# Nanobody mutants against amicyanin

The target is amicyanin from the Sinorhizobium/Ensifer group.

Target sequence: MFITRAAIVLLSMGAAAAAAPSQAETIQVAIDRLVYLPAEIEAKVGDEVEWINRDALVHTATVEGGADVLLPANKTGRLVLQEAGSFDYICRYHPNMKGRITVRP

Starting nanobody, numbered sequentially rather than by an antibody scheme: EVQLVESGGGLVQPGGSLRLSCAASGFTFSDYFMSWVRQAPGKGLEWVADIDNEDGEAYYVDSVKGRFTISRDNAKKSLYLQMNSLRAEDTAVYYCARGLQDGLRPRDGGHRGQGTLVTVSS

Backbone model:
């Protein structure tokens, strides 16, 4: 003979505040008069860099052994940053044009 | 696997012509700009020409302008370099290279073929 007492258990479902996912951002770098502007940027993995070529000359954004983004006159080029690190880059047509992208996790 | 296979190199006299070809496989060829690069004996790699995948516009290093013509056939997944008025200075191994717009990782030349030798000599 089992006496069962029904206990009303209020399950407080604490709403776990889900952290909003970190939003990928687009970081713009202008090219004007043979200069990347800004020359140095900081980003995180998943961000996109957008180069806006305002020169009437073709340029590139080229990391040795890595990315090589063609930037025709008055056009844009984009690169999604997939790995953390510090990356120096140049224009292959104008090697004195120098930039740097620092990517945090 | 990305593969690029160059052909058409050989021995040619100064003033002569050659046409290089590059057969591409393992990627969507029409999504990438393509390049020719060369390496002269005892020297580093030199960019020679680029061709855009959108408009088909071509860009050249100054030393080859008016003599070399880069072209592509997206249906055949092929890249070409027509080389006219060849000079001794054009002697090099020529490589077909795929443009990269997908990462900052250093590459060990995995998006460049094995090359084809062009020798310009009397």
């Amino acid at each position: 003979m089992f006496i069962t007492r029904a206990a009303i258990v209020l399950l407080s479902m604490g709403a776990a505040a889900a952290a909003a996912p970190s939003q990928a951002e687009t970081i713009q770098v202008a090219i004007d008069r043979l200069v990347y502007l800004p020359a140095e940027i900081e980003a995180k993995v998943g961000d996109e860099v957008e180069w806006i070529n305002r020169d009437a000359l073709v340029h590139t954004a080229t990391v040795e052994g890595g990315a090589d983004v063609l930037l025709p006159a008055n056009k844009t080029g984009r690169l999604v940053l997939q790995e953390a690190g510090s990356f120096d880059y140049i224009c292959r047509y104008h090697p004195n044009m120098k930039g740097r992208i620092t990517v945090r996790p | 696997e990305v593969q690029l296979v160059e052909s058409g190199g050989g021995l040619v006299q100064p003033g002569g012509s050659l046409r290089l070809s590059c057969a591409a496989s393992g990627f969507t060829f029409s999504d990438y700009f393509m390049s020719w690069v060369r390496q002269a004996p005892g020297k580093g790699l030199e960019w020679v020409a680029d061709i855009d995948n959108e408009d088909g516009e071509a860009y050249y290093v100054d030393s080859v302008k008016g003599r070399f013509t880069i072209s592509r056939d997206n249906a055949k997944k092929s890249l070409y370099l027509q080389m006219n008025s060849l000079r001794a200075e054009d002697t090099a191994v020529y490589y077909c290279a795929r443009g990269l717009q997908d990462g900052l990782r250093p590459r060990d030349g995995g998006h460049r073929g094995q090359g084809t030798l062009v020798t310009v000599s009397s």

All structures here are computed models, so every effect on binding is a prediction rather than a measurement.

## Light contacts in CDR3 and CDR2

The first mutant carries P106L in the binder's CDR3, where the proline grazes target E64, G65 and G66. What P106L does to predicted binding, relative to the parent (the best design so far), is reduce it. The mutant cannot be placed reliably on the target. Proline restricts the backbone, so it may matter more for loop shape than for direct contact. P106 stays.

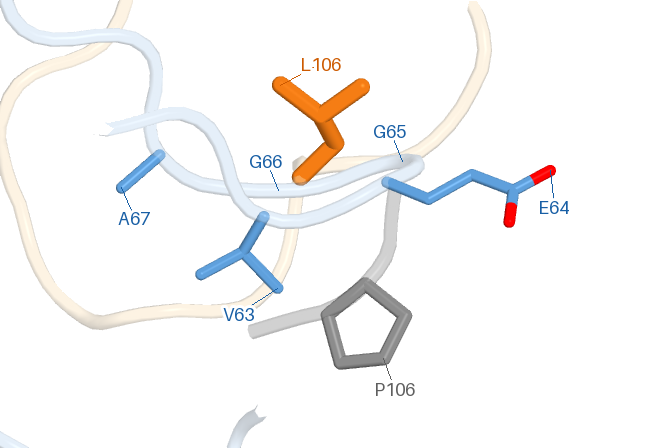
P106L laid onto the parent's pose near target V63 to A67, with the old side chain gray, the new one orange and target residues blue. Dashes in these pictures mark polar contacts in a single prediction; some don't hold up in repeat predictions, and the text doesn't count them.

The next mutant pairs D52Y in CDR2 with G103L in CDR3. D52 lightly touches target L70, P72 and K75, while G103 brushes target A67, L79, V80 and Q82. The pair is likely a large setback for modeled binding, and no dependable pose emerges. Both mutations add bulk, and one removes a negative charge near a target lysine, but their effects cannot be separated. Neither is kept.

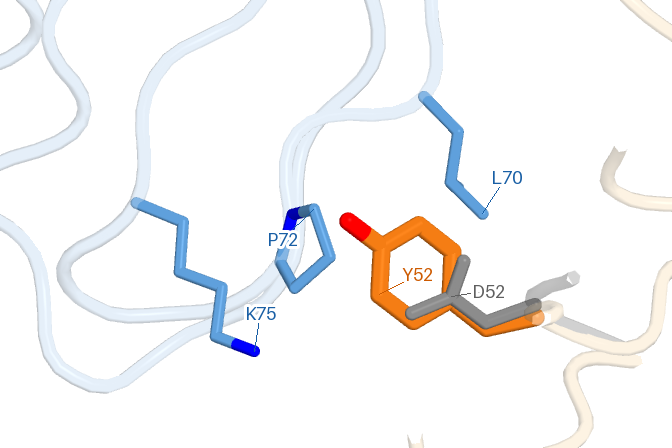
D52Y beside target L70, P72 and K75.

P106H returns to the proline beside target E64 to G66. The predicted verdict is a loss, again without a trustworthy pose. A polar ring fares like the hydrophobic leucine, which suggests that the cost lies in giving up proline. The starting design remains the parent.

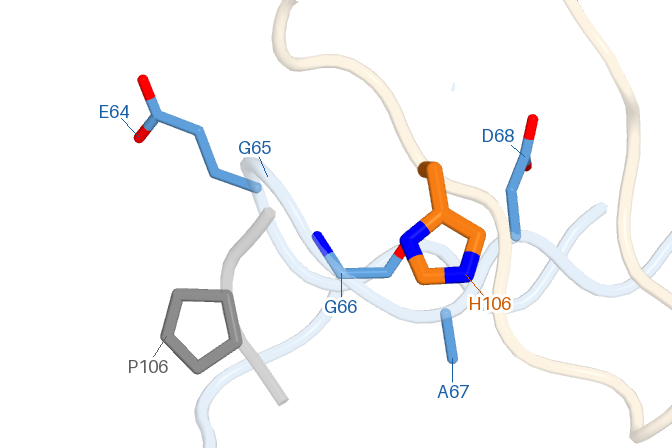
P106H laid onto the parent's pose, with target E64 to D68.

## Beside target V58 and G66

Y59F removes the hydroxyl from a CDR2 tyrosine that rests against target V58. What this does to predicted binding is improve it greatly. F59 keeps the V58 contact and also reaches target L70 and P72. These three residues form a nonpolar patch, and the ring probably settles into it more easily without a hydroxyl that needs water or a hydrogen-bond partner. This mutant becomes the parent.

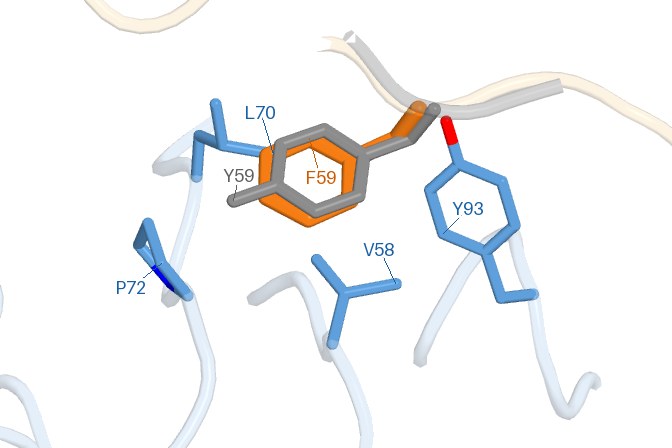
Y59F with target V58, L70, P72 and Y93.

L100N changes a CDR3 leucine that lies against target G66 and A67 and makes a backbone-to-backbone hydrogen bond with target D68. L100N is likely an improvement in computed binding. N100 preserves those contacts and adds a hydrogen bond to the backbone of G66. Glycine leaves its backbone accessible, so an amide plausibly suits this spot better than a hydrocarbon of similar size. The parent now carries Y59F and L100N.

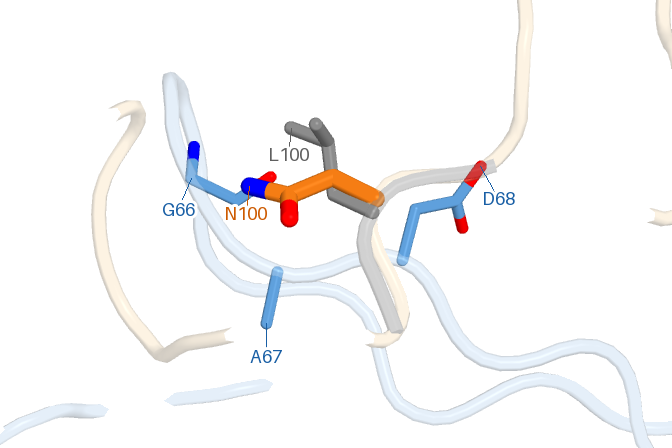
L100N with target G66, A67 and D68.

## The salt bridges to target R92 and E83

D50I in CDR2 and R107Y in CDR3 come together. D50 forms a salt bridge with target R92, hydrogen-bonds to Y93 and touches L70, while R107 hydrogen-bonds to target Q82 and pairs with E83. The predicted verdict is a heavy loss, and both are dropped. The model finds no convincing arrangement for the complex. Each mutation removes a charge that had a partner, so either could be responsible.

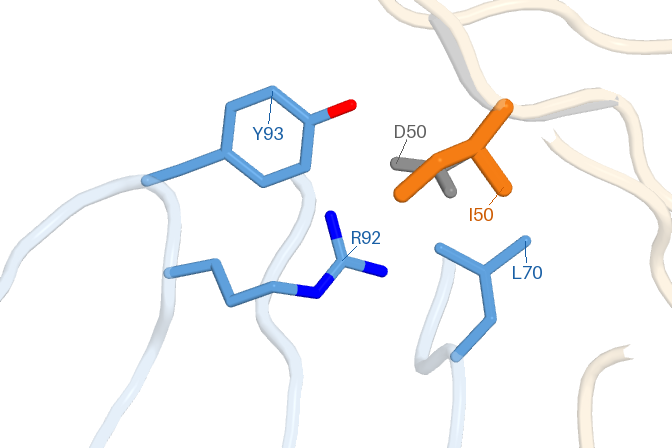
D50I laid onto the parent's pose, with target L70, R92 and Y93.

D50S alone puts a small polar residue in place of the aspartate facing target L70, R92 and Y93. Its effect on predicted binding, relative to the parent, is to reduce it sharply, leaving no reliable pose. Serine can hydrogen-bond, but it is shorter and uncharged. Polarity alone therefore seems insufficient opposite R92 and Y93, and D50 is retained.

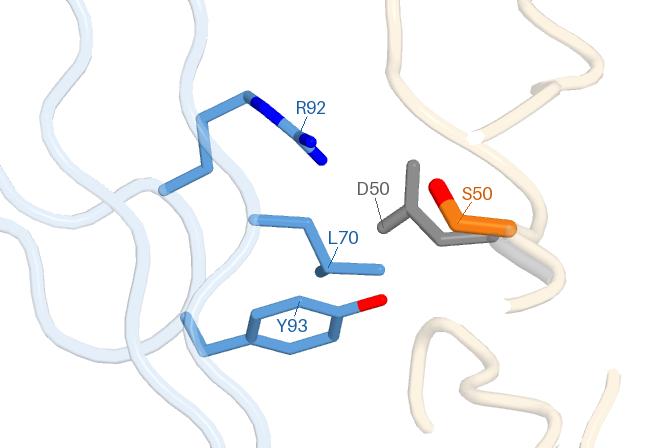
D50S laid onto the parent's pose, with target L70, R92 and Y93.

Another mutant combines F59M with R105K. In the current parent, F59 contacts target V58, L70, P72 and Y93, and R105 in CDR3 lies against target E83 and F87, forming a salt bridge with E83. The combination is likely a major setback for modeled binding and is not kept.

K105 preserves the arginine's contacts, whereas M59 holds only V58 and Y93. Elsewhere, binder D50 loses target L70, and binder D52 loses its contact with target P72 and a salt bridge to K75. Binder W47 and E57 gain contacts with target Y93 and V58, respectively. The pattern hints at a loosened CDR2, though it does not clear the lysine of blame.

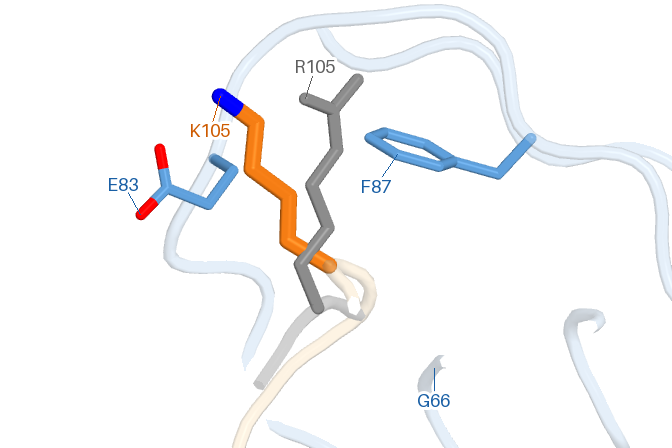
R105K with target G66, E83 and F87.

G56N is next, together with R105S. G56 in CDR2 has no lasting contact with the target, while R105 engages target E83 and F87. The computed verdict is a large loss, so the parent stands. The nanobody adopts a different pose, in which neither N56 nor S105 holds a steady contact. The missing salt bridge is a plausible cause, but this pair alone cannot establish it.

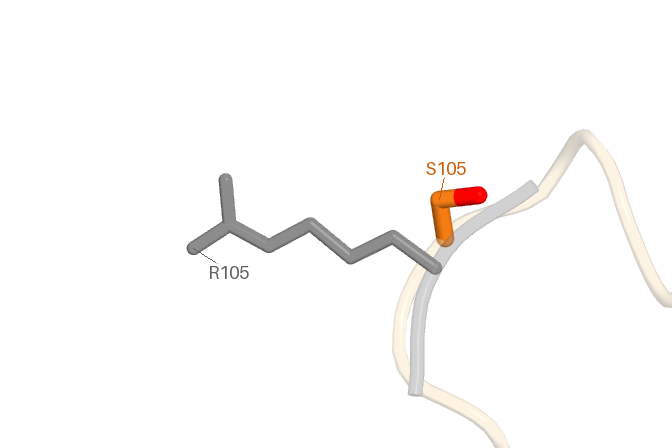
R105S in the double mutant, with the parent laid onto the mutant's pose and no target residue close enough to draw.

R105S by itself shortens the side chain that meets target E83 and F87, leaving binder G56 in place. What it does to predicted binding is reduce it severely. The pose again changes, and S105 finds no stable partner. This mutation is thus sufficient for a large loss without G56N, probably because serine has neither the charge for E83 nor the reach for F87. R105 stays.

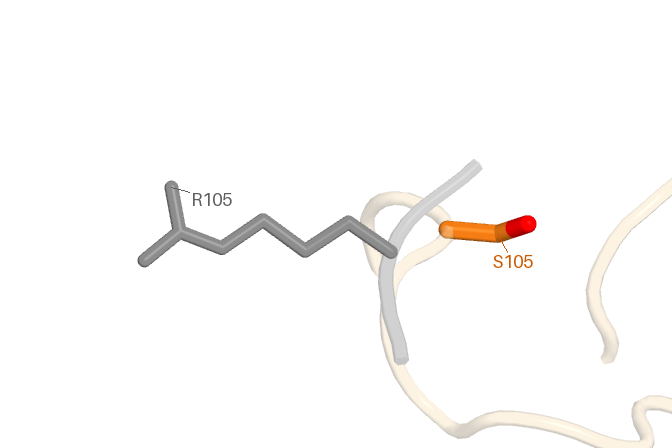
R105S alone, with the parent laid onto the mutant's pose and no target residue within drawing range.

## CDR3 along the target's strands

G103D and L104I alter neighboring binder residues. G103 skims target G66, A67, L79 and V80. L104 nestles against target L79, L81 and F87, and its backbone hydrogen-bonds to that of A67. The pair is likely a serious setback for computed binding, with no credible pose, and is discarded. Isoleucine branches closer to the backbone and may fit the hydrophobic patch poorly, or aspartate may bring an unwelcome charge to a largely nonpolar surface.

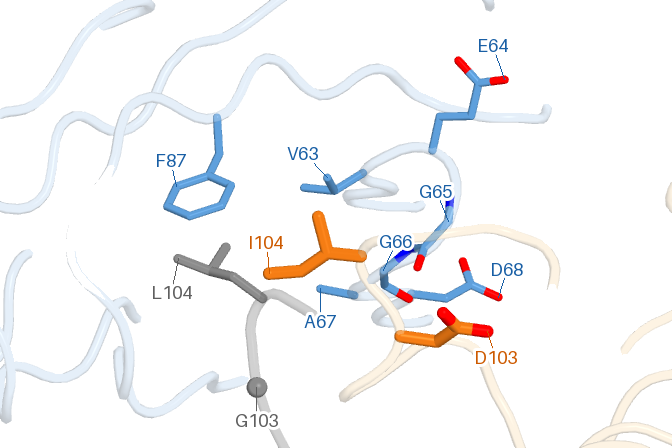
G103D and L104I laid onto the parent's pose, with target V63 to D68 and F87.

R107Y now appears alone, replacing the arginine that bonds to target Q82 and E83. The predicted verdict is a steep loss. The nanobody sits differently, and Y107 makes only glancing contact with target H94. As at binder position 105, a positive charge near target E83 appears to help hold the orientation, so R107 remains.

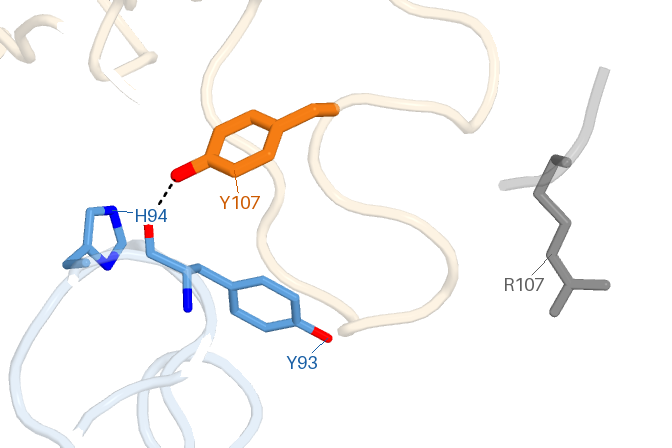
R107Y with target Y93 and H94, the parent laid onto the mutant's pose.

Q101T comes with G103Y. Both original residues make only faint contacts, Q101 with target D68, V69, R78 and L79, and G103 with target G66, A67, L79 and V80. What the pair does to predicted binding is improve it, and both mutations join the parent.

T101 sits against target V69, and the backbone of Y103 hydrogen-bonds to that of target A67. Binder L104 gains target I101 and binder P106 gains target V63, while binder F59 gives up target Y93. The loop seems to seat more closely, though neither mutation can take the credit alone. Position 103 evidently can accept a large residue in this setting.

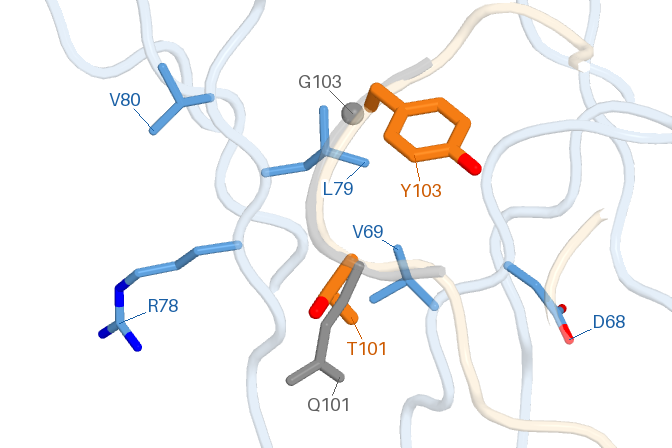
Q101T and G103Y with target D68, V69, R78, L79 and V80.

N100V and D102F change the same stretch of CDR3. N100 contacts target G66 and A67 and hydrogen-bonds to the backbones of G66 and D68, while D102 has a backbone hydrogen bond with target Q82. The pair is likely a large setback for modeled binding and is not carried forward. No reliable complex results. Valine cannot make the amide's hydrogen bond, and phenylalanine may disturb the loop, but the share of each is unknown.

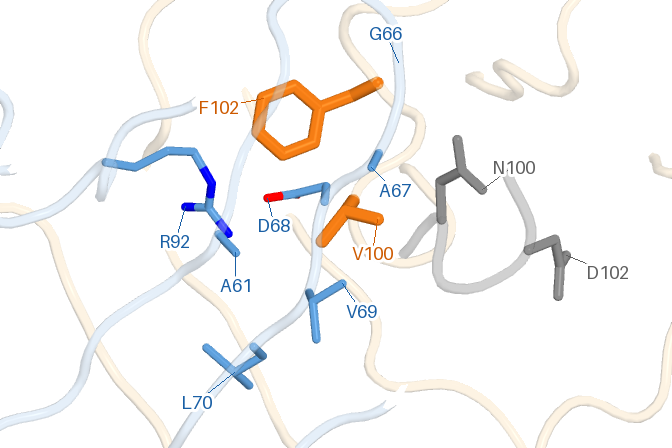
N100V and D102F laid onto the parent's pose, with target A61, G66 to L70 and R92.

## The rings around target L70

F33R replaces a CDR1 phenylalanine that lies across target D68, V69 and L70. The predicted verdict is a large loss, and F33 stays. R33 keeps L70 and gains a salt bridge with D68 and a hydrogen bond to its backbone, but it also comes close to the positive target R92. Binder R105 adds hydrogen bonds to target E83 and A84. Meanwhile, binder D52 and D55 lose their salt bridges to target K75, and binder D50 loses target L70. Charge repulsion and a disturbed CDR2 probably outweigh the new bonds.

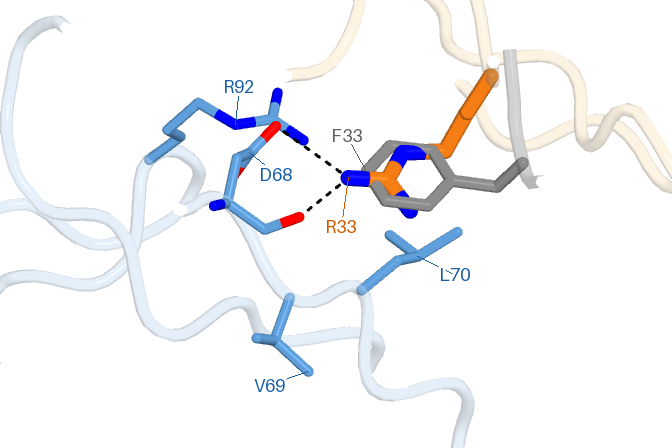
F33R with target D68, V69, L70 and R92.

F59L puts an aliphatic side chain in place of the ring touching target V58, L70 and P72. What this does to predicted binding is reduce it greatly, so F59 is kept. L59 contacts target V58 and Y93 but misses L70 and P72, just as methionine does. Hydrophobicity alone seems insufficient, and spanning this patch apparently takes a flat, wholly nonpolar ring.

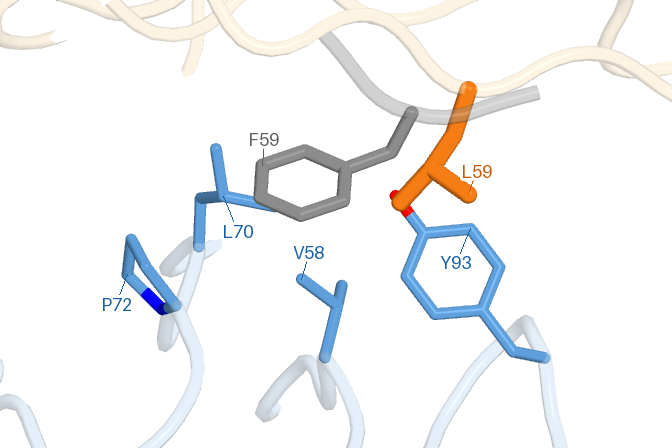
F59L with target V58, L70, P72 and Y93.

## The interface as a whole

The best design of the series carries Y59F, L100N, Q101T and G103Y. It is predicted to bind far better than the starting nanobody, and its interface is modeled with confidence.

Final sequence: EVQLVESGGGLVQPGGSLRLSCAASGFTFSDYFMSWVRQAPGKGLEWVADIDNEDGEAFYVDSVKGRFTISRDNAKKSLYLQMNSLRAEDTAVYYCARGNTDYLRPRDGGHRGQGTLVTVSS

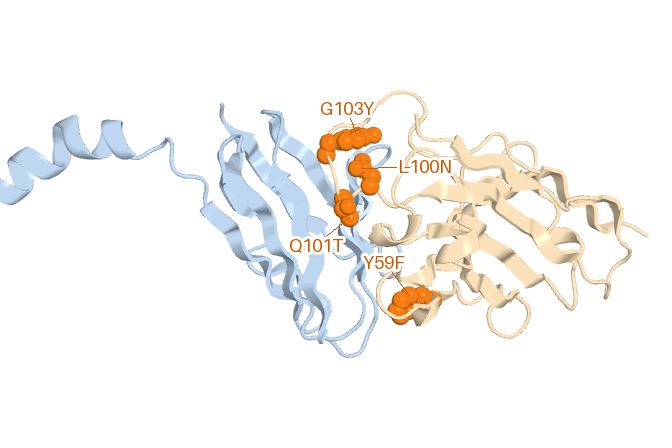
The whole final complex, with the target pale blue, the binder pale orange and the side chains that differ from the start as orange spheres.

The predictions favor a binder that covers two nonpolar patches and matches the charges beside them. Around target V58, V69, L70 and P72, they favor phenylalanine at binder positions 33 and 59. Binder L104 covers the other patch, made of target L79, L81, F87 and I101, although it is never mutated alone. The charges call for aspartate at binder position 50, facing target R92 and Y93, and for arginines at binder positions 105 and 107, facing target E83. Binder D52 and D55 also pair with target K75, and framework W47 leans on target R92.

Along target V63 to V69, the models favor a CDR3 that bonds to the target's backbone, with asparagine at 100, proline at 106, and T101 and Y103 taken together. They disfavor removing the charge at binder position 50, 105 or 107, replacing P106 with leucine or histidine, placing arginine at 33 near target R92, and giving position 59 either a hydroxyl or an aliphatic side chain.